Antibody replacements at the helical face of an anti-sigma factor antagonist

The surface covered by this antibody Fv is a mostly helical face of an anti-sigma factor antagonist from Bdellovibrionales. It mixes charged and polar side chains with exposed aliphatic and aromatic ones.

Target sequence: MTKNIGIKIEDNGKAKVVSIEGLLDAPMASAVHERLYDVLEGDTSTLIFNLENLEYISSAGLRVLLYSAQKMQAKKGKTALCKLPKNVQRVLDISGLNTVFTIYPDVSEAIAAMA

Starting design: VH: EVQLVESGGGLVQPGGSLRLSCATSGYTFDYYPIHWVRQAPGKGLEWVASIEVVRGITNYNQRFKGRFTISLDKSKRTAYLQMNSLRAEDTAVYYCASQLFGPLLYWGQGTLVTVSS VL: DIQMTQSPSSLSASVGDRVTITCRASQSPSSYILIVVHWYQQKPGKAPKVLISYNTILESGVPSRFSGSGSGTDFTLTISSLQPEDFATYYCQHDYDDILTFGQGTKVEIK

Modelled complex:
Amino acid sequence: MTKNIGIKIEDNGKAKVVSIEGLLDAPMASAVHERLYDVLEGDTSTLIFNLENLEYISSAGLRVLLYSAQKMQAKKGKTALCKLPKNVQRVLDISGLNTVFTIYPDVSEAIAAMA
Amino acid sequence: EVQLVESGGGLVQPGGSLRLSCATSGYTFDYYPIHWVRQAPGKGLEWVASIEVVRGITNYNQRFKGRFTISLDKSKRTAYLQMNSLRAEDTAVYYCASQLFGPLLYWGQGTLVTVSS
Amino acid sequence: DIQMTQSPSSLSASVGDRVTITCRASQSPSSYILIVVHWYQQKPGKAPKVLISYNTILESGVPSRFSGSGSGTDFTLTISSLQPEDFATYYCQHDYDDILTFGQGTKVEIK
Repeated sequence: MTKNIGIKIEDNGKAKVVSIEGLLDAPMASAVHERLYDVLEGDTSTLIFNLENLEYISSAGLRVLLYSAQKMQAKKGKTALCKLPKNVQRVLDISGLNTVFTIYPDVSEAIAAMA
Repeated sequence: EVQLVESGGGLVQPGGSLRLSCATSGYTFDYYPIHWVRQAPGKGLEWVASIEVVRGITNYNQRFKGRFTISLDKSKRTAYLQMNSLRAEDTAVYYCASQLFGPLLYWGQGTLVTVSS
Repeated sequence: DIQMTQSPSSLSASVGDRVTITCRASQSPSSYILIVVHWYQQKPGKAPKVLISYNTILESGVPSRFSGSGSGTDFTLTISSLQPEDFATYYCQHDYDDILTFGQGTKVEIK
């Protein structure tokens, strides 16, 4: 992460949509966690990650996404990933984590399914 | 370099009290919960308590209800475990650890607490 | 409340052997969509060290002979070719709603 511009959080009705761009490495994973702190500890019931512009994901990156999903699950919320680049999808497949996440082709479909 | 250093262990009589300290450095203290985990001689790991740094939210293993209290001093980047009404079964090495994105990623080397007459 | 049951409690194996350690979660899947475990190695006199997080993610610096698998309530740590330095006790760990639970541990002894 070269600055704070790689993370965007938007309200979309009942959901928070988090877009992550560039390199999801250890510094960026920390930045994502800090930006999501109130979302994860608060009342948000639906969390959607838009990964369309993600170029790379490290182990730390995978962990922050899994941690977010776990925190949401503990409060009976829902988490999804959307628009996975092929290289990111391959990392999930090789790691055996492709079945751990709920994955949709895009944000619109995720919102429709998670209503 | 991330470091967690426990101190304050020692010999204490049953019914006594002891306060453990966990000094931290080398990472962003504010966003990662601190945990205490203990290990009795020859036994497994047993989670004791945690404290979330930003809001000060605490969680405890029910086994220690009312006897142990976890707390923070943010200015010193230090967590504490206050142990009261100590029993022989509380004899253990006490570790502090920092939770980063799920697992307890950074651990101290532990401090021994011995509860004996 | 989730309890983590490891098996075996101890094992003895030779250098080069494949070693498998299992961890079973006690809770019903209906309460969780996602059950995950972390695996720790602890050598005598040392603090535990994370080997694998979230079932399968190998931590930095951990040899590739270690792998994790499993889903639902059953999870496995595998050492594909046991080395002398792998003599240790291994723990699985789960957390839910900020409560952490460790398995009772598996002691691996090298013949």

Numbering runs sequentially along each chain and follows no antibody scheme. Binder residues are labelled heavy-chain or light-chain, and unlabelled residues belong to the target. At the start, the heavy chain lies mainly over the helix from A29 to D38, while the light chain covers the stretch from S59 to A74 and reaches S95, L97 and V100.

All structures and outcomes here are computed predictions, and none has been checked by experiment. Each mutant is made from, and compared with, the best design so far, called the working design.

1. Light-chain Y32V, Y54R and T56M together are predicted to impair binding greatly. In the starting design, light-chain Y32 rests against Q73, and light-chain T56 hydrogen-bonds to the backbone of S95. Light-chain Y54 lies across R63, L66 and Y67, so an arginine there may be repelled by R63. The mutant has no reliable modelled pose in which to check this idea, and the starting design is kept.

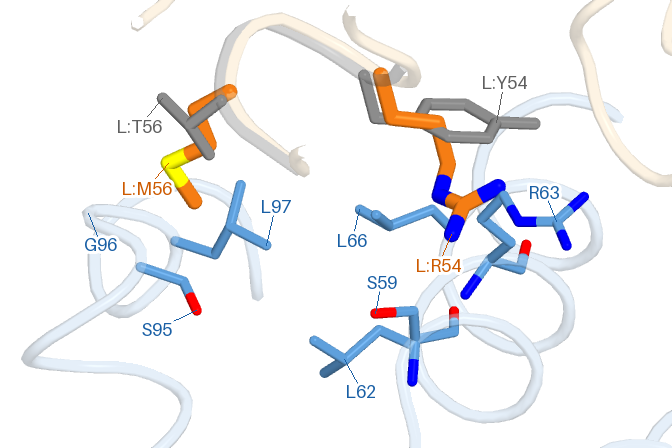
Light-chain Y54R and T56M are laid onto the earlier pose near R63, L66 and S95, with old side chains gray, new ones orange and target residues blue. Each close-up shows one of several predicted models, with close polar atoms joined by dashes; a bond that most other predictions lack is treated as absent in the text.

2. With light-chain D95L alone, predicted affinity is much higher. This CDR-L3 position gives up a backbone hydrogen bond to Q70, which the leucine only grazes. Elsewhere, heavy-chain F101 gains contact with Y67, heavy-chain P103 meets R63, and the backbone of light-chain Y32 bonds to Q73, while light-chain D98 loses its salt bridge to K71. The leucine's own contacts do not explain the gain, which may come from the interface settling differently. This mutant becomes the working design.

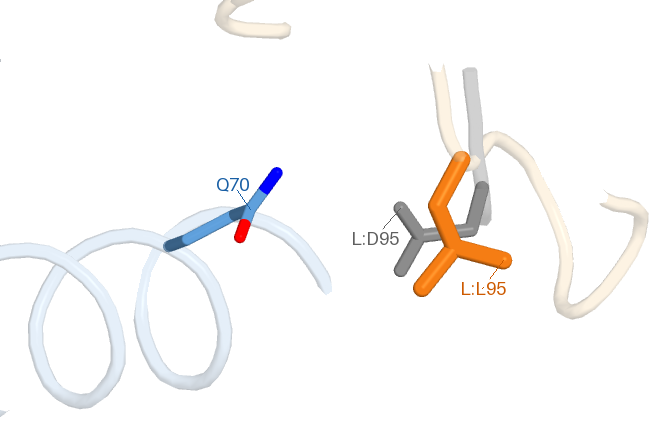
Light-chain D95L is shown beside Q70.

3. Combining heavy-chain P33A with light-chain I33G makes predicted affinity much lower. The CDR-H1 position has no stable target contact before or after, and the CDR-L1 position loses only a marginal touch on Q73. Yet the pose shifts, breaking the backbone hydrogen bonds from heavy-chain Y31 to H33 and from heavy-chain L100 to R63. Removing a proline or adding a glycine can loosen a loop, so the effect may be indirect. The mutant is dropped.

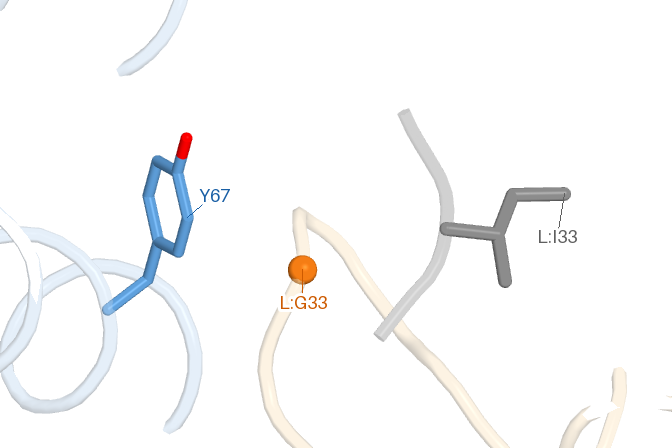
Light-chain I33G is shown with Y67, with the old binder laid onto the new pose.

4. Heavy-chain V54K and F101L together are predicted to improve binding. In CDR-H2, the lysine keeps the valine's contact with Y37 and adds a salt bridge to D38, as suits a hydrocarbon stem with a charged tip. In CDR-H3, the leucine still fits against H33, R63, V64 and Y67, though it lets go of A29 and S30. Light-chain E59 also gains a hydrogen bond to S59. The salt bridge is a plausible contributor, but neither replacement is tested alone. Both enter the working design.

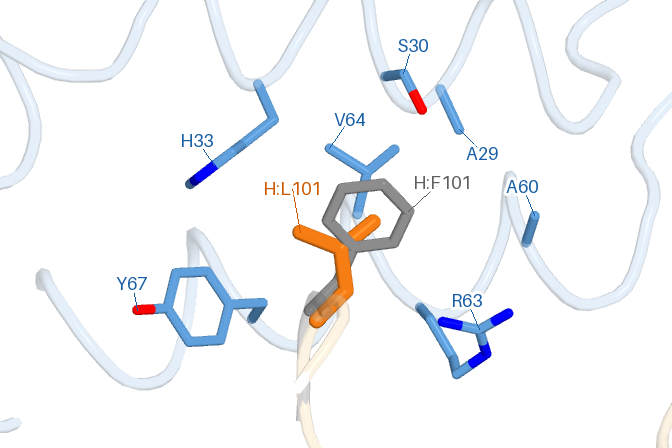
Heavy-chain F101L is shown among A29, S30, H33, R63, V64 and Y67.

5. For heavy-chain Y31W and G102Y with light-chain Y54F, predicted affinity is far lower. The tryptophan in CDR-H1 preserves the old contacts with H33, E34 and Y37. The new CDR-H3 tyrosine reaches H33, R63, V64 and Y67, but heavy-chain L101 loses H33 and heavy-chain L100 loses its bond to R63, which suggests competition for space. In CDR-L2, removing the tyrosine hydroxyl removes a hydrogen bond to Q70. The working design stands.

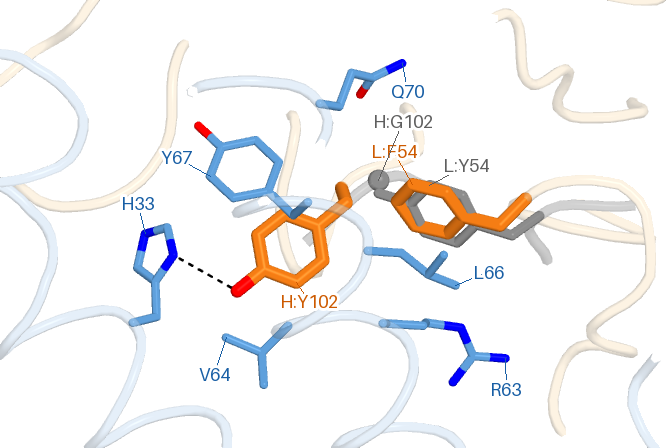
Light-chain Y54F and heavy-chain G102Y are shown with H33, R63, L66, Y67 and Q70.

6. Heavy-chain T28F and G102I, joined by light-chain S60Q, are predicted to impair binding severely. Heavy-chain T28 in CDR-H1 hydrogen-bonds to E34, which a phenylalanine side chain cannot do. The isoleucine leans on R63, but heavy-chain L100 and L101 lose their hold on that arginine. The glutamine in CDR-L2 gives up a faint contact with S59. New contacts elsewhere, including a hydrogen bond from light-chain S53 to R63, apparently fail to compensate, and nothing is kept.

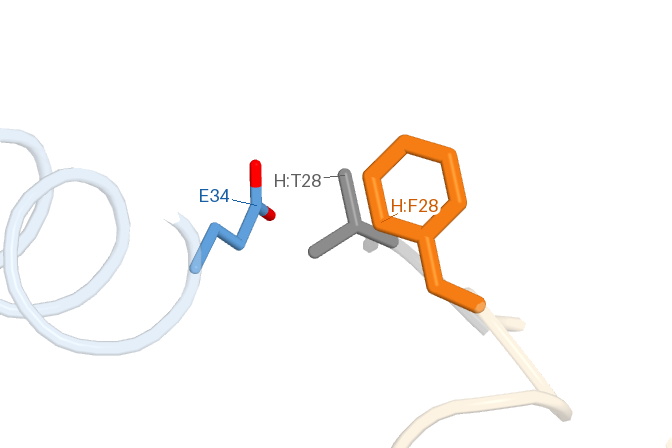
Heavy-chain T28F is shown beside E34.

7. Heavy-chain L100I and G102T, both in CDR-H3, give lower predicted affinity. The threonine gains a hydrogen bond to Q70, but the isoleucine lacks the leucine's backbone bond to R63. Heavy-chain P103 and light-chain S53 also come away from R63. Both new side chains branch close to the backbone, which may disfavor the loop shape that holds the arginine. The working design is unchanged.

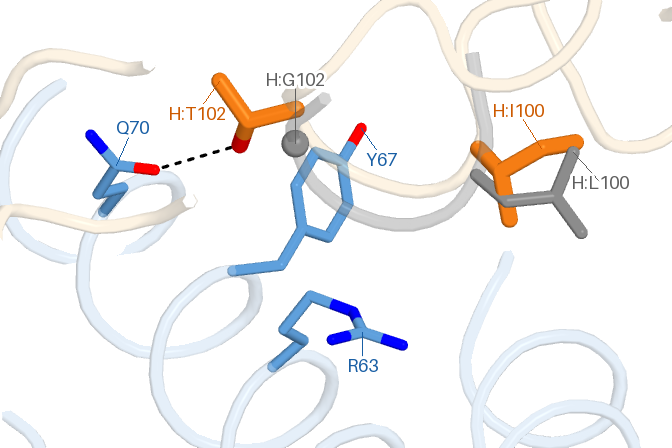
Heavy-chain G102T and L100I are shown with R63, Y67 and Q70.

8. The mutant carrying light-chain Y32F, Y54S and I57Y has much lower predicted affinity. The phenylalanine makes a backbone hydrogen bond to Q73, and the new tyrosine covers S59, L62 and L97 as the isoleucine did. The clearest local loss is at light-chain position 54, where serine scarcely reaches R63 and L66 and no longer bonds to Q70. Heavy-chain L100 and light-chain S53 lose R63 too, so the missing ring may help organize this region. The mutant is set aside.

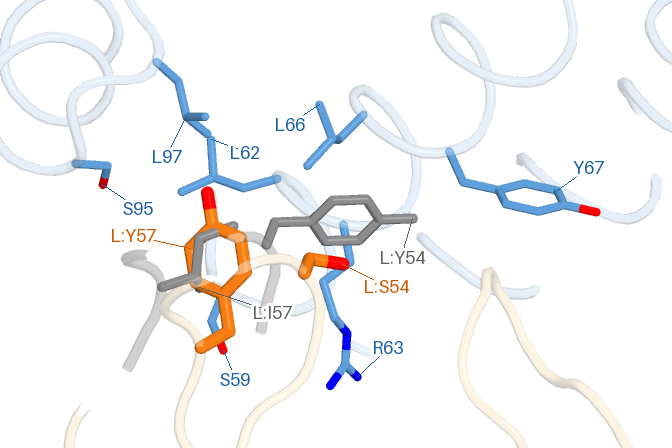
Light-chain I57Y and Y54S are shown with S59, L62, R63, L66 and L97.

9. Pairing heavy-chain R55L with light-chain S53I is predicted to impair binding strongly. The leucine in CDR-H2 lies against Y37 and E41 but cannot replace the arginine's salt bridge to D38. The isoleucine, a framework residue, touches R63 as the serine did, yet heavy-chain L100 loses its bond to R63 and light-chain E59 its bond to S59. Lost charge pairing and crowding near R63 could each contribute. Neither replacement is retained.

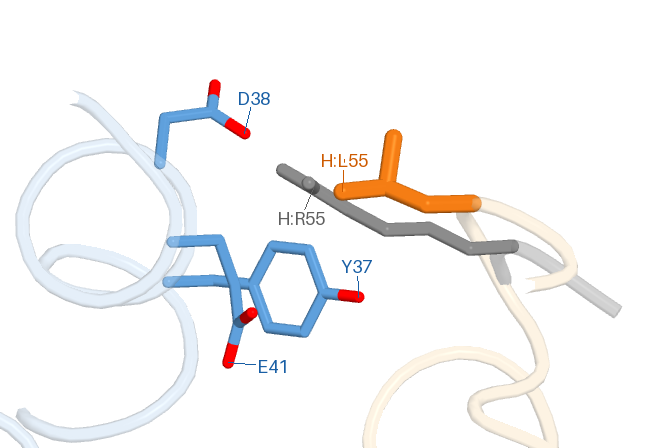
Heavy-chain R55L is shown with Y37, D38 and E41.

10. With heavy-chain G102D and L105W in CDR-H3, predicted affinity is far lower. The aspartate only brushes Y67 and Q70, bringing a charge to the interface without a salt bridge. The tryptophan contacts R63 more fully than the leucine did, but heavy-chain L100 loses its bond there and heavy-chain T28 separates from E34. The added bulk seems to disturb the existing fit, and the working design stays.

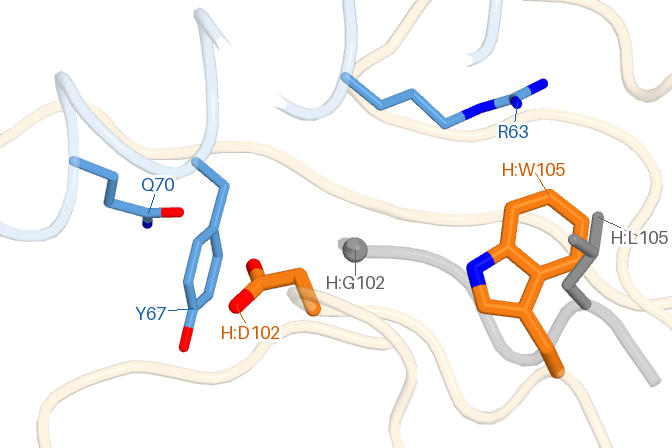
Heavy-chain G102D and L105W are shown with R63, Y67 and Q70.

11. Light-chain T56Q, E59H and S60T, all in CDR-L2, are predicted to impair binding greatly. In the working design, light-chain E59 forms a salt bridge with R63 and a hydrogen bond to S59, while light-chain T56 bonds to the backbone of S95. Histidine lacks the negative charge that complements R63. That is a possible cause, although the mutant's placement is too uncertain to reveal new contacts. It is discarded.

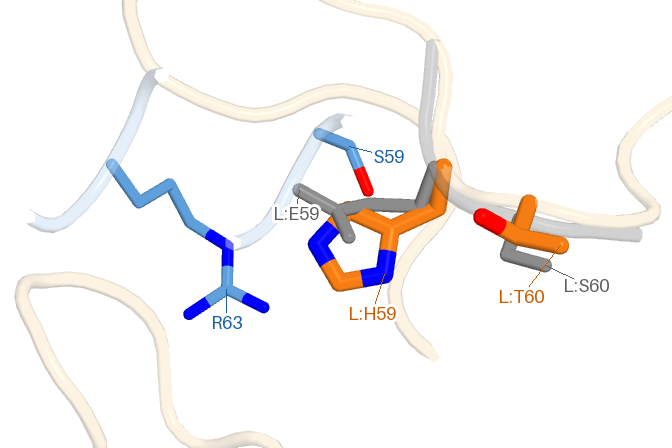
Light-chain E59H and S60T are laid onto the earlier pose beside target residues S59 and R63.

12. Heavy-chain T28S leaves predicted affinity about the same. Serine keeps the hydrogen bond to E34 while giving up the threonine's packing against it, and heavy-chain R55 picks up contact with Y37. The threonine's methyl group therefore appears dispensable. With no clear gain, the working design keeps threonine.

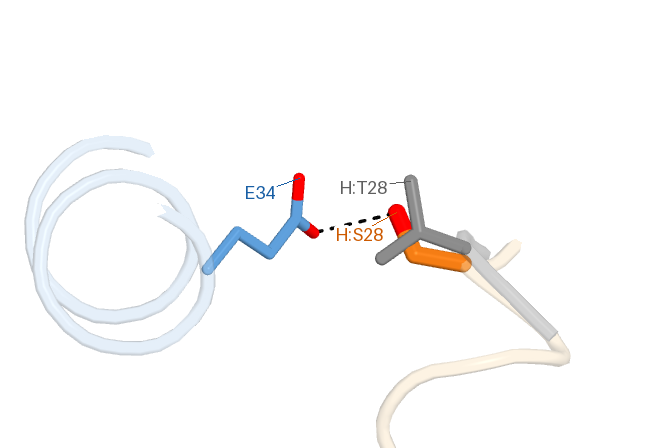
Heavy-chain T28S is shown beside E34.

13. Heavy-chain L105Q with light-chain Y32W and E59K yields much lower predicted affinity. The antibody adopts a different pose, in which the glutamine has no stable contact. The tryptophan lies on S30, H33, V64 and Y67, ground that largely belonged to the heavy chain, and the lysine sits loosely by I94 and S95. Reversing the charge that paired with R63 may help drive this rearrangement. None of these replacements goes forward.

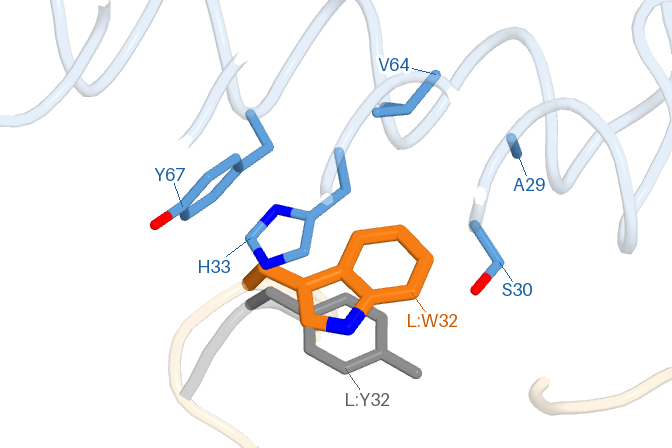
Light-chain Y32W is shown with S30, H33, V64 and Y67, with the old binder laid onto the new pose.

14. Light-chain S31Y, I33G and L95D together are predicted to improve binding. None of the outgoing residues has a stable target contact. In CDR-L1, the tyrosine now rests on Q73 and the glycine just reaches V100, while the restored aspartate in CDR-L3 hydrogen-bonds to Q70. Light-chain L34 gains L66, and heavy-chain L101 gains A29 and a backbone bond to R63. The glycine also appears in unfavorable mutant 3, and the aspartate undoes favorable mutant 2, so their effects may depend on context or be outweighed by their companions. All three join the working design.

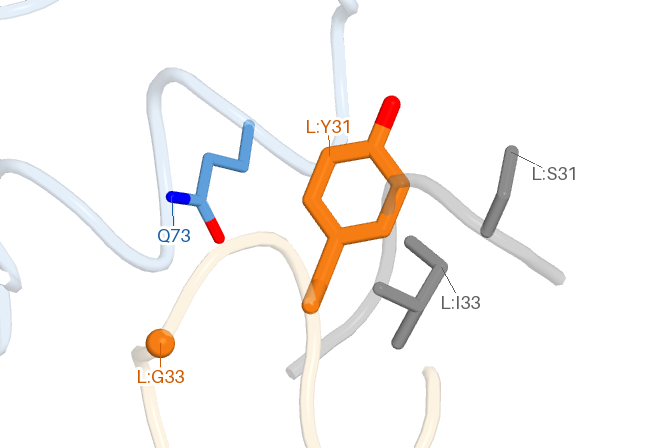
Light-chain S31Y and I33G are shown near Q73, with the old binder laid onto the new pose.

15. When heavy-chain L101A accompanies light-chain E59L, predicted affinity is much lower. Alanine is probably too short to span A29, H33, R63, V64 and Y67, and leucine cannot form the glutamate's salt bridge to R63. The antibody takes another pose, with the alanine skimming L62, V91, S95 and L97 and the new leucine against S95. Either loss could unseat it, and the working design is retained.

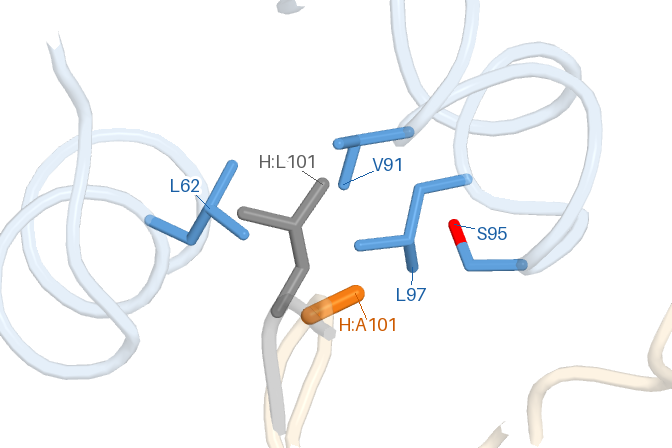
Heavy-chain L101A is shown with L62, V91, S95 and L97, with the old binder laid onto the new pose.

16. Heavy-chain T28H with light-chain V36Y and I57Q is predicted to impair binding sharply. The histidine keeps the contacts with E34, and the CDR-L1 tyrosine stays on Q70 while adding a hydrogen bond to Q73. The glutamine retains L66 and L97 but loses the isoleucine's contact with S59 and L62, and light-chain E59 loses its bond to S59. A polar amide on this largely hydrophobic patch is a likely liability, though it is not tested alone. The mutant is not adopted.

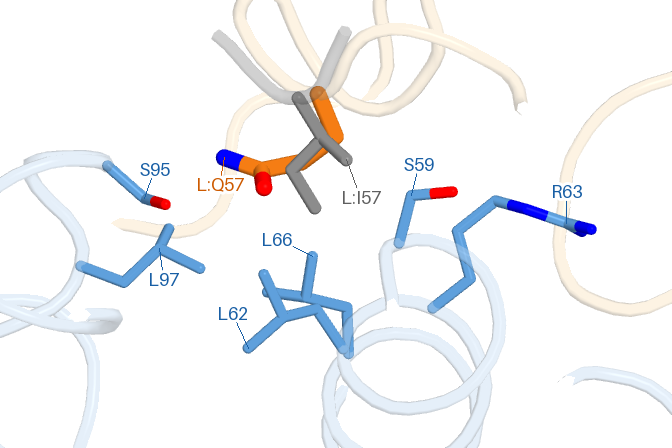
Light-chain I57Q is shown with S59, L62, L66 and L97.

The best design overall is mutant 14, with a confidently modelled interface and much higher predicted affinity than the start. It carries heavy-chain V54K and F101L and light-chain S31Y and I33G, with light-chain position 95 back at its original aspartate.

Final design: VH: EVQLVESGGGLVQPGGSLRLSCATSGYTFDYYPIHWVRQAPGKGLEWVASIEVKRGITNYNQRFKGRFTISLDKSKRTAYLQMNSLRAEDTAVYYCASQLLGPLLYWGQGTLVTVSS VL: DIQMTQSPSSLSASVGDRVTITCRASQSPSYYGLIVVHWYQQKPGKAPKVLISYNTILESGVPSRFSGSGSGTDFTLTISSLQPEDFATYYCQHDYDDILTFGQGTKVEIK

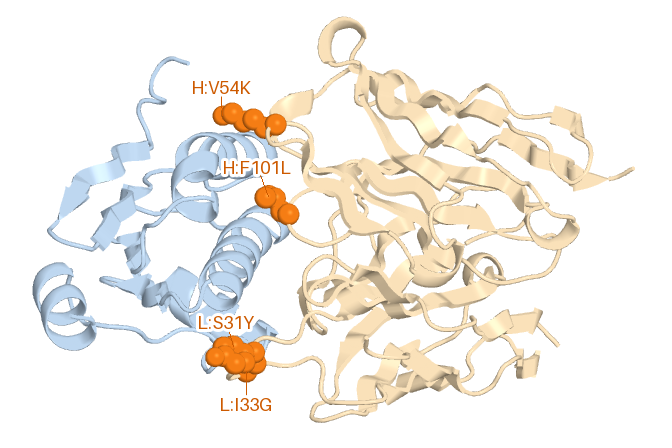
The final complex has the target in pale blue and the binder in pale orange, with orange spheres marking side chains that differ from the start.

The predictions favor a binder that surrounds R63 with both chains. Light-chain E59 supplies the negative charge, light-chain Y54 lays a ring against R63 and L66 while bonding to Q70, and heavy-chain L100 and L101 offer backbone hydrogen bonds. Beside this center, they favor a sizeable hydrophobic side chain at heavy-chain position 101 for H33, V64 and Y67, and glycine at heavy-chain position 102. Aliphatic light-chain L34 and I57 cover the patch formed by L62, L66, L97 and V100.

At the edges, the favored design has basic residues at heavy-chain positions 54 and 55 near D38 and E41, and a small hydroxyl side chain at heavy-chain position 28 for E34. Light-chain Y31 covers Q73, and in that setting light-chain D95 bonds to Q70.

The predictions argue against enlarging heavy-chain G102, removing the charge of light-chain E59, replacing light-chain Y54 or making light-chain I57 polar, although each warning rests on mutants with several replacements. They also disfavor new contacts that come at the expense of the backbone bond from heavy-chain L100 to R63.